The nanobody in this story covers a patch of thioredoxin where an exposed tryptophan sits just ahead of the redox-active cysteine pair. Around it lie the first turn of a helix and neighbouring loops that mix greasy and charged side chains.

The target, from an Alphaproteobacteria bacterium: MKVINDGEFAAEIQNSDVPVLVDFFAEWCSPCRQLTPVLEEVSNELGGKLKVVKMNIDDSPETPTNFGVRGIPTLIMFKNGEAVATHTGAMTKSKLTAWLNEQLD

The starting nanobody, numbered sequentially rather than by an antibody scheme: EVQLVESGGGLVQPGGSLRLSCAASGYTFSSLDMGWYRQAPGKGREFVAAIFWDGGTLYADSVKGRFTISRDNSKNTVYLQMNSLRAEDTAVYYCAAAISTDASPRYWGQGTQVTVSS

Structure prediction before any mutation:
Amino acid sequence: MKVINDGEFAAEIQNSDVPVLVDFFAEWCSPCRQLTPVLEEVSNELGGKLKVVKMNIDDSPETPTNFGVRGIPTLIMFKNGEAVATHTGAMTKSKLTAWLNEQLD
Amino acid sequence: EVQLVESGGGLVQPGGSLRLSCAASGYTFSSLDMGWYRQAPGKGREFVAAIFWDGGTLYADSVKGRFTISRDNSKNTVYLQMNSLRAEDTAVYYCAAAISTDASPRYWGQGTQVTVSS
Repeated sequence: MKVINDGEFAAEIQNSDVPVLVDFFAEWCSPCRQLTPVLEEVSNELGGKLKVVKMNIDDSPETPTNFGVRGIPTLIMFKNGEAVATHTGAMTKSKLTAWLNEQLD
Repeated sequence: EVQLVESGGGLVQPGGSLRLSCAASGYTFSSLDMGWYRQAPGKGREFVAAIFWDGGTLYADSVKGRFTISRDNSKNTVYLQMNSLRAEDTAVYYCAAAISTDASPRYWGQGTQVTVSS
């Protein structure tokens, strides 16, 4: 999964033909570390229906501030350049899949 | 309450080595993520290294290849082996801990001084 910074964020969201899921994380974050392999599995299973990118909040503090990210990990789904759903905290694969399907359908 | 007690600081010549220890109490140690920060005079606190509950490690770029973090769950202790020390490593080193479900460290030791000087 691609890690993007504050300077890349707008282009990644606006230039995507599919919804974009942004995972806001930090390096010292055990629940973030647990979520990453789950995201990789689900991203592979969705096969291009969803673009998944990550943002390190320590390296790129502007974007999480602008979208009101107060805890990590936080997932924000973007459609047509707009945030449409937010989830804070780690999820099991089954919960993540269900949450994403609600947003993609 | 999680309590953290550091030891092992001191004065060392450039190129030398020190081993820091941090003993933790007041929580199940195997459920703690442990780490080290440092603060030089007049500077902000800087991340050095972390070792997570599952044994995974994380290092600041400035210390990779020179510092090694490890843990001994039977002794409720985390260690920082510092090799090839440089003058810029001079700082107060703080032990830090997070409960493994937390996103960042919440508990801090009082610090141990490391001075690298000729």

None of these binders has been made or tested; structures and binding effects alike are predictions.

At the start, binder residues from the framework and all three CDR loops gather around target Trp28. Each mutant is built on the best design so far, the incumbent, and compared with it.

In CDR1, binder Asp33 rests against target Trp28 and hydrogen-bonds to target Ser30. How would binding shift with Asp33 to Glu? It would likely weaken. The mutant has no reliable docked position. The charge is unchanged, so the extra methylene may overshoot a closely spaced hydrogen bond.

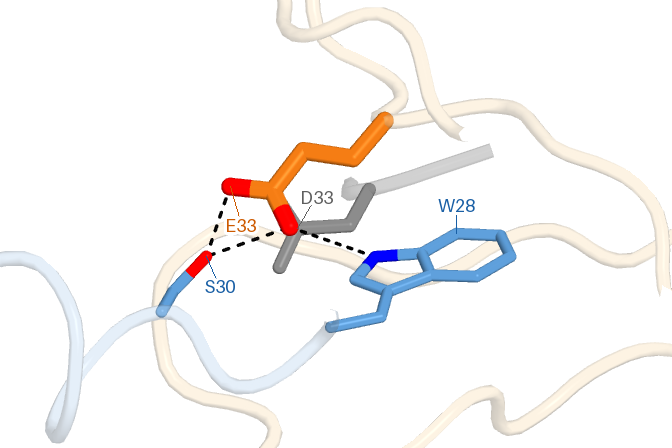
Binder Asp33 to Glu beside target Trp28 and Ser30, with the old side chain gray, the new one orange and target residues blue. Only one of the repeated predictions is pictured each time, with dashes for its possible hydrogen bonds; some don't hold up in repeat predictions, and the text doesn't count them.

Binder Met34 grazes target Trp28, Phe52 lies against target Trp28 and Arg33, and Ala103 meets target Ile72. With Met34 to Ser, Phe52 to Tyr and Ala103 to Trp, would binding remain the same? Yes, it is predicted to stay about level, and the incumbent stands. Trp103 reaches target Trp28, Cys29 and Pro31 and pairs backbones with Ile72. Losses elsewhere, including the salt bridge from binder Asp54 to target Arg33, may offset these gains.

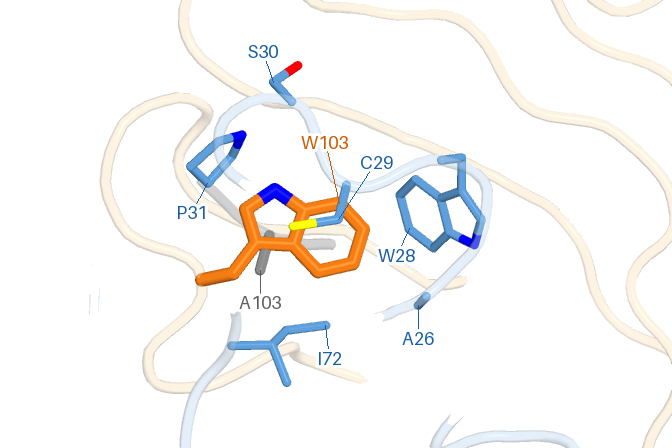
Binder Ala103 to Trp, with target Trp28, Cys29, Pro31 and Ile72.

Binder Leu58 in CDR2 contacts target Glu27, while Ala98 in CDR3 contacts target Trp28. What are Leu58 to Tyr and Ala98 to Leu likely to do to binding? Likely diminish it greatly. No convincing complex forms in the model. The starting arrangement may lack room for the added bulk, though neither substitution can be blamed separately.

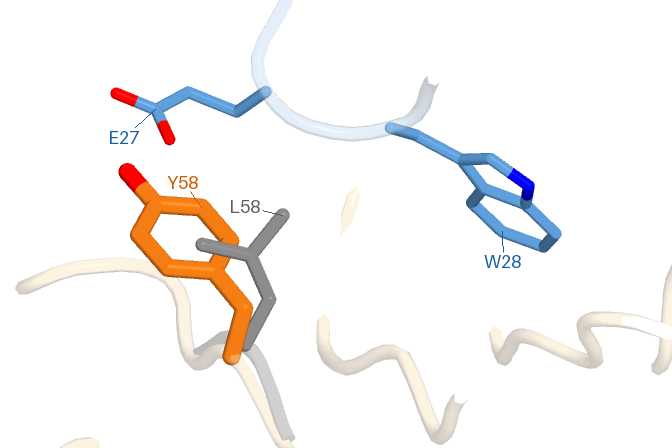
Binder Leu58 to Tyr, overlaid on the earlier design's pose, with target Glu27 and Trp28.

Binder Gly56 in CDR2 only brushes target Arg33, and Ala103 in CDR3 sits on target Ile72. How would you describe the impact of Gly56 to Tyr with Ala103 to Arg? Strongly negative, most likely. The binder's placement becomes uncertain. Losing glycine's backbone freedom could be responsible, as could putting a charge beside a hydrophobic residue.

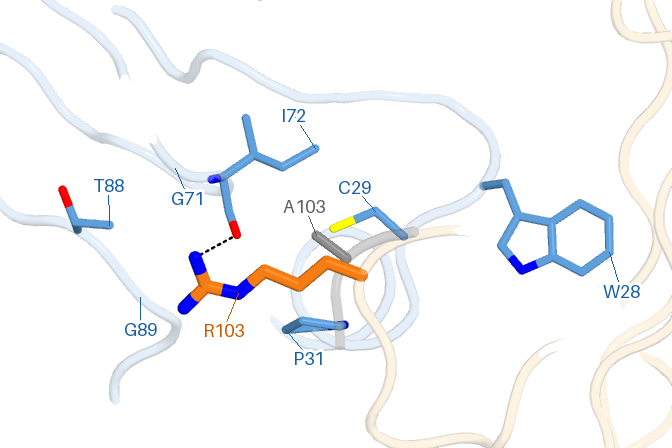
Binder Ala103 to Arg, with target Trp28, Pro31, Ile72 and Thr88.

Binder Asp33 bonds to target Ser30, Asp54 pairs with target Arg33, and Ser100 skims target Ser30 and Pro31. Is a mutant with Asp33 to Met, Asp54 to Trp and Ser100 to Met going to bind worse? Yes, far worse, by prediction. It finds no dependable fit, plausibly because two acids with polar partners give way to greasy side chains.

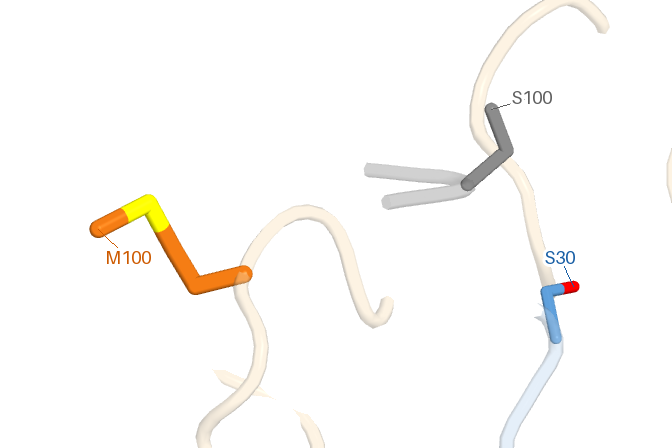
Binder Ser100 to Met, overlaid on the earlier design's pose, with target Ser30.

Binder Gly56, at the fringe of target Arg33, and Ala103, against target Ile72, come up again. Would you keep Gly56 to Leu with Ala103 to Val, or drop it? Drop it; predicted binding suffers badly, and the docking is unresolved. Both mutants that replace Gly56 fare poorly, while one with a bulky Trp103 holds level. That casts suspicion on losing the glycine without proving it.

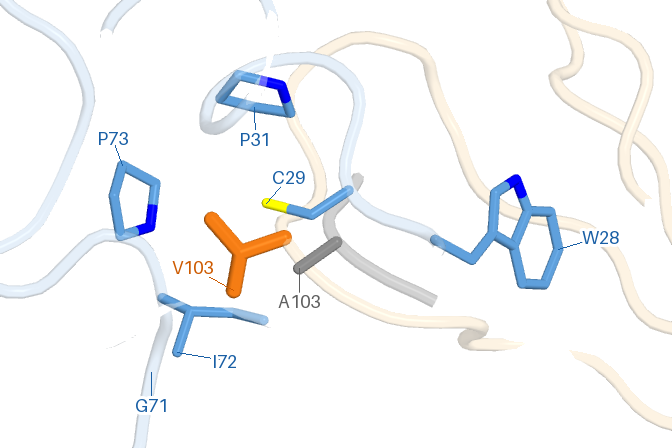
Binder Ala103 to Val, with target Trp28, Pro31 and Ile72.

Binder Leu58 touches target Glu27, and Ala96 and Pro105 in CDR3 both touch target Trp28. How would binding shift with Leu58 to Tyr, Ala96 to Phe and Pro105 to Glu? It would probably strengthen, and this mutant becomes the incumbent.

The binder settles into a shifted position, with Phe96 against target Trp28, Tyr58 against target Glu27, and Glu105 lacking a steady partner. Framework Tyr37 gains hydrogen bonds to target Trp28 and Asp58. Binder Asp33 gains one to the backbone of target Ser30 but leaves Trp28, and binder Asp54 loses its salt bridge. Aromatic packing on the tryptophan is an attractive explanation, but the three substitutions share the credit.

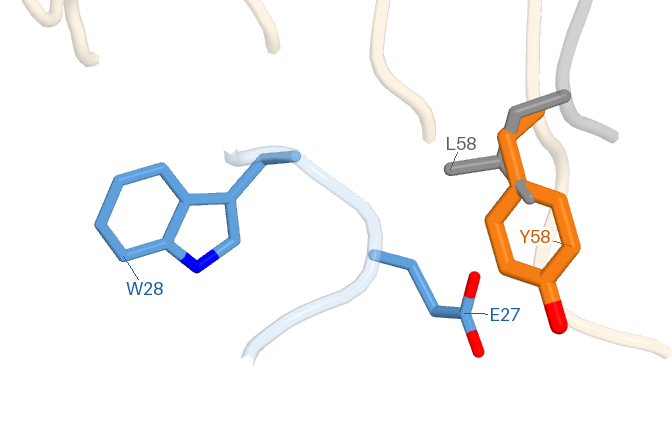
Binder Leu58 to Tyr, with target Glu27 and Trp28.

Binder Arg106 in CDR3 now leans on target Trp28. If Arg106 to Ile were the only difference, would binding remain the same? Yes, roughly, in the prediction, so the substitution is not kept. Isoleucine also contacts Trp28, suggesting that a hydrocarbon surface serves here with or without a charge.

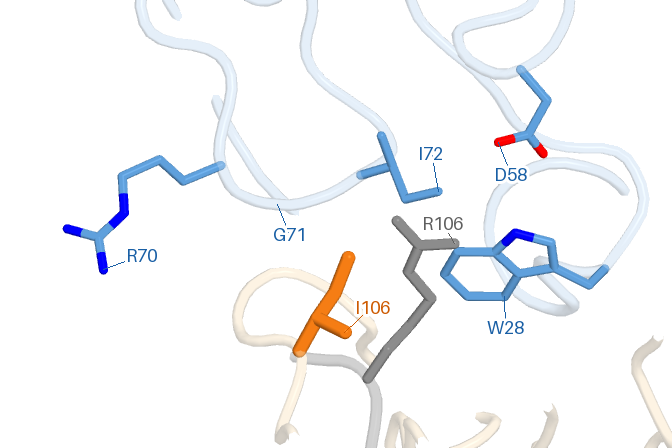
Binder Arg106 to Ile, with target Trp28, Arg70 and Ile72.

In CDR2, binder Phe52 spans target Trp28, Ser30 and Arg33. What's Phe52 to Val likely to do to binding? Likely next to nothing, and the incumbent stays. Valine retains only the Trp28 contact, while binder Tyr58 picks up target Trp28 and a hydrogen bond to target Arg33. The trade appears to be even.

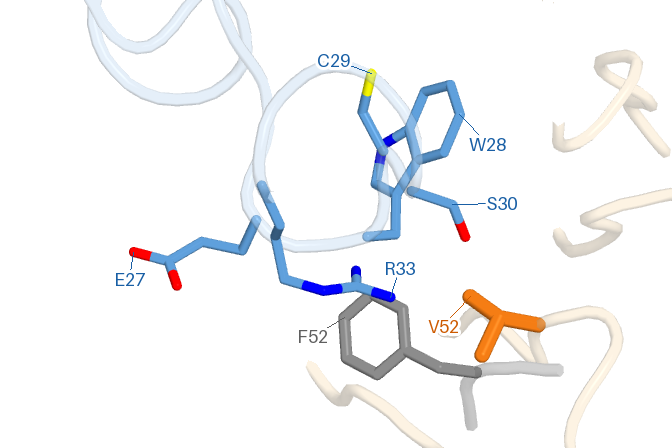
Binder Phe52 to Val, with target Trp28, Ser30 and Arg33.

Binder Phe96 and Ala103 both adjoin target Trp28 in the incumbent. How would you describe the impact of Phe96 to Leu with Ala103 to Asp? Very negative, most likely. No trustworthy bound structure emerges. The cost could come from removing an aromatic ring, from pressing an acid against a nonpolar surface, or both.

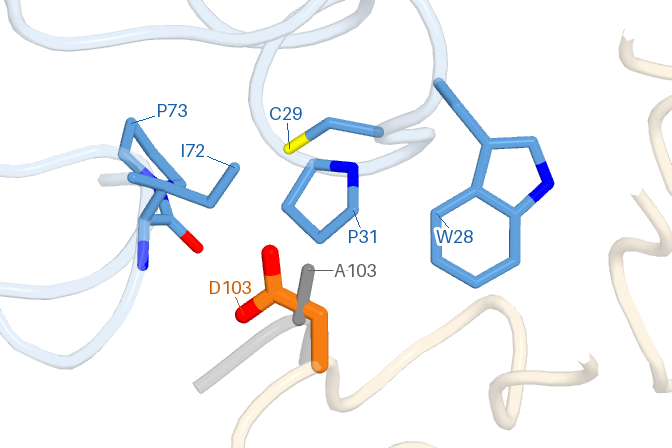
Binder Ala103 to Asp, with target Trp28, Pro31 and Ile72.

Binder Ala98 and Arg106 also border target Trp28. Is the mutant with Ala98 to Leu and Arg106 to Ile going to bind worse? No, it is expected to bind better, and it takes over as incumbent.

Leu98 extends across target Trp28, Cys29, Pro31 and Ile72. Ile106 touches target Trp28 and Ile72 and forms a backbone hydrogen bond with target Arg70. Since Ile106 alone changes little, leucine seems to make the difference by filling a hydrophobic hollow, perhaps with isoleucine's help. Leu98 and Tyr58 fare badly together in the starting design, so the surroundings supplied by Phe96 and Glu105 probably matter.

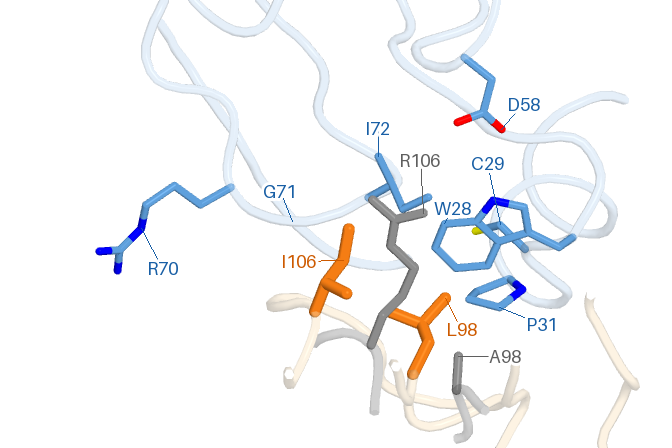
Binder Arg106 to Ile and Ala98 to Leu, with target Trp28, Cys29, Pro31, Arg70 and Ile72.

Binder Glu105 makes only glancing contact with target Arg70 and Gly71. Would you keep Glu105 to Gly or drop it? Drop it; modelled binding suffers. Glycine grazes the same residues, so contacts do not explain the result. A floppier CDR3 or lost attraction to the arginine might.

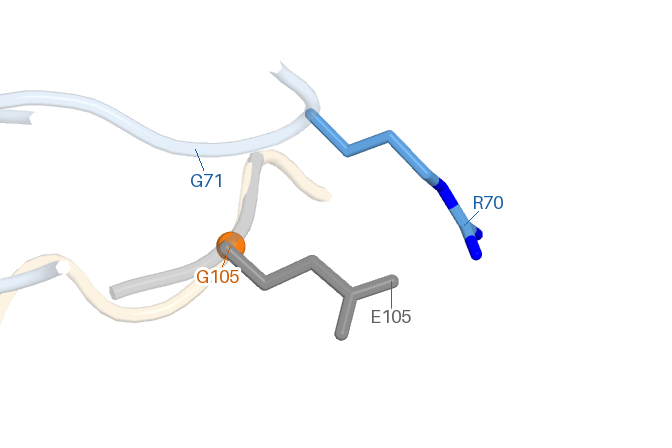
Binder Glu105 to Gly, with target Arg70 and Gly71.

In CDR3, binder Ser100 hardly reaches target Ser30 and Pro31, while Ala103 now rests on that proline. How would binding shift with Ser100 to Phe and Ala103 to Leu? It would likely weaken. Phe100 settles on target Ser30 and Pro31, but Leu103 leaves the proline and merely brushes target Thr88. The loop seems to rearrange at a cost, despite a new backbone bond from binder Ser104 to target Ile72.

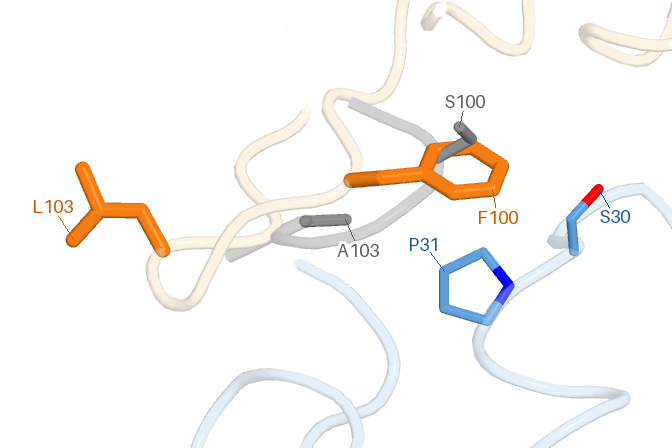
Binder Ala103 to Leu and Ser100 to Phe, with the old binder overlaid on the new pose, beside target Ser30 and Pro31.

Binder Phe96 holds its ring against target Trp28. If Phe96 to Glu were the only difference, would binding remain the same? No, it is predicted to fall sharply, leaving no well-defined complex. The likely cause is that a carboxylate gives up the ring's packing and is costly to bury.

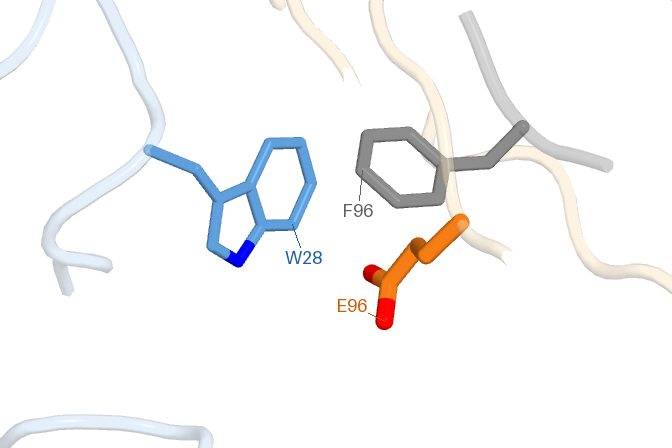
Binder Phe96 to Glu, with target Trp28.

Binder Phe52 currently contacts target Trp28 and Arg33. What's Phe52 to Val likely to do to binding in this incumbent? Likely enhance it greatly, and the substitution is carried forward.

Valine keeps the contact with target Trp28, binder Asp33 and Tyr58 close in on that ring, and Tyr58 hydrogen-bonds to target Arg33. The smaller side chain probably makes room for its neighbours. Yet Tyr58 makes the same gains in the earlier, neutral Val52 mutant, so they cannot be the whole explanation. The benefit appears to depend on having Leu98 and Ile106 in place.

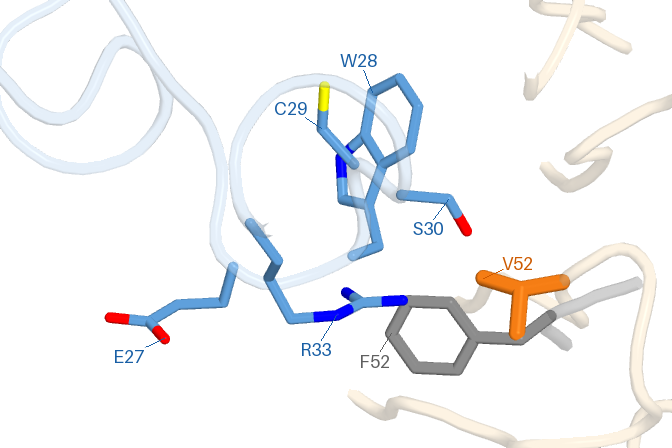
Binder Phe52 to Val, with target Glu27, Trp28 and Arg33.

Binder Trp53 in CDR2 just skims target Ser30, whereas Tyr58 engages target Glu27, Trp28 and Arg33. How would you describe the impact of Trp53 to Asn with Tyr58 to Asp? Severely negative, most likely. Asn53 stays peripheral, and the new aspartate retains only a faint touch on target Glu27. Losing tyrosine's packing and hydrogen bond while bringing two acids together is the likelier cause, though the substitutions are not separated.

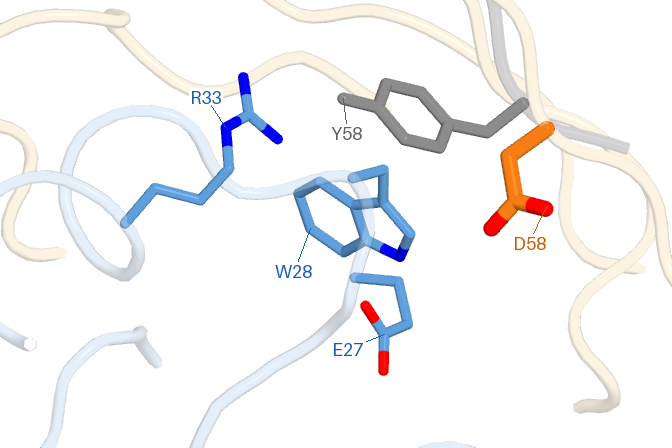
Binder Tyr58 to Asp, with target Glu27, Trp28 and Arg33.

The best design overall carries Phe52 to Val, Leu58 to Tyr, Ala96 to Phe, Ala98 to Leu, Pro105 to Glu and Arg106 to Ile. It is predicted to bind far better than the start, with a confidently modelled interface.

Its sequence: EVQLVESGGGLVQPGGSLRLSCAASGYTFSSLDMGWYRQAPGKGREFVAAIVWDGGTYYADSVKGRFTISRDNSKNTVYLQMNSLRAEDTAVYYCFALISTDASEIYWGQGTQVTVSS

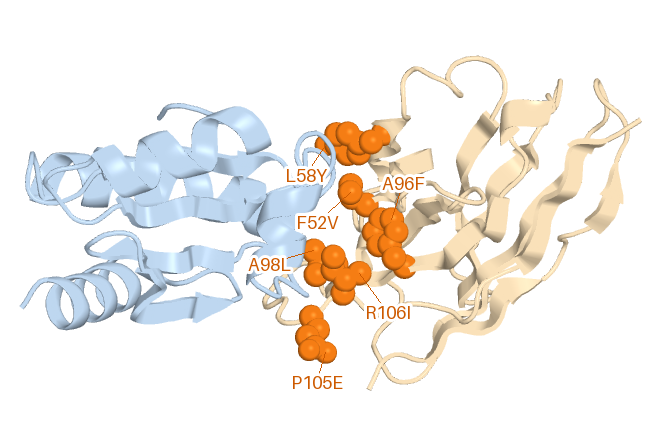
The whole final complex, with the target pale blue, the binder pale orange and side chains that differ from the start as orange spheres.

Above all, the predictions favor a snug, mostly hydrophobic pocket around target Trp28. Binder Tyr37, Phe47 and Ala50 line it, along with an aromatic ring at 96, a leucine at 98 reaching toward target Pro31, and an isoleucine at 106 meeting target Ile72. Once those are present, a compact valine is preferred at 52.

At the rim, they favor well-placed polar groups on the binder: a short Asp33 for target Ser30, Tyr37 for target Trp28 and Asp58, Tyr58 for target Arg33, and Glu105 beside target Arg70. They argue against acids at binder positions 96 and probably 58, a longer side chain at 33, and glycine at 105. Binder Gly56 and Ala103 are safest left small, although that evidence comes only from combined substitutions.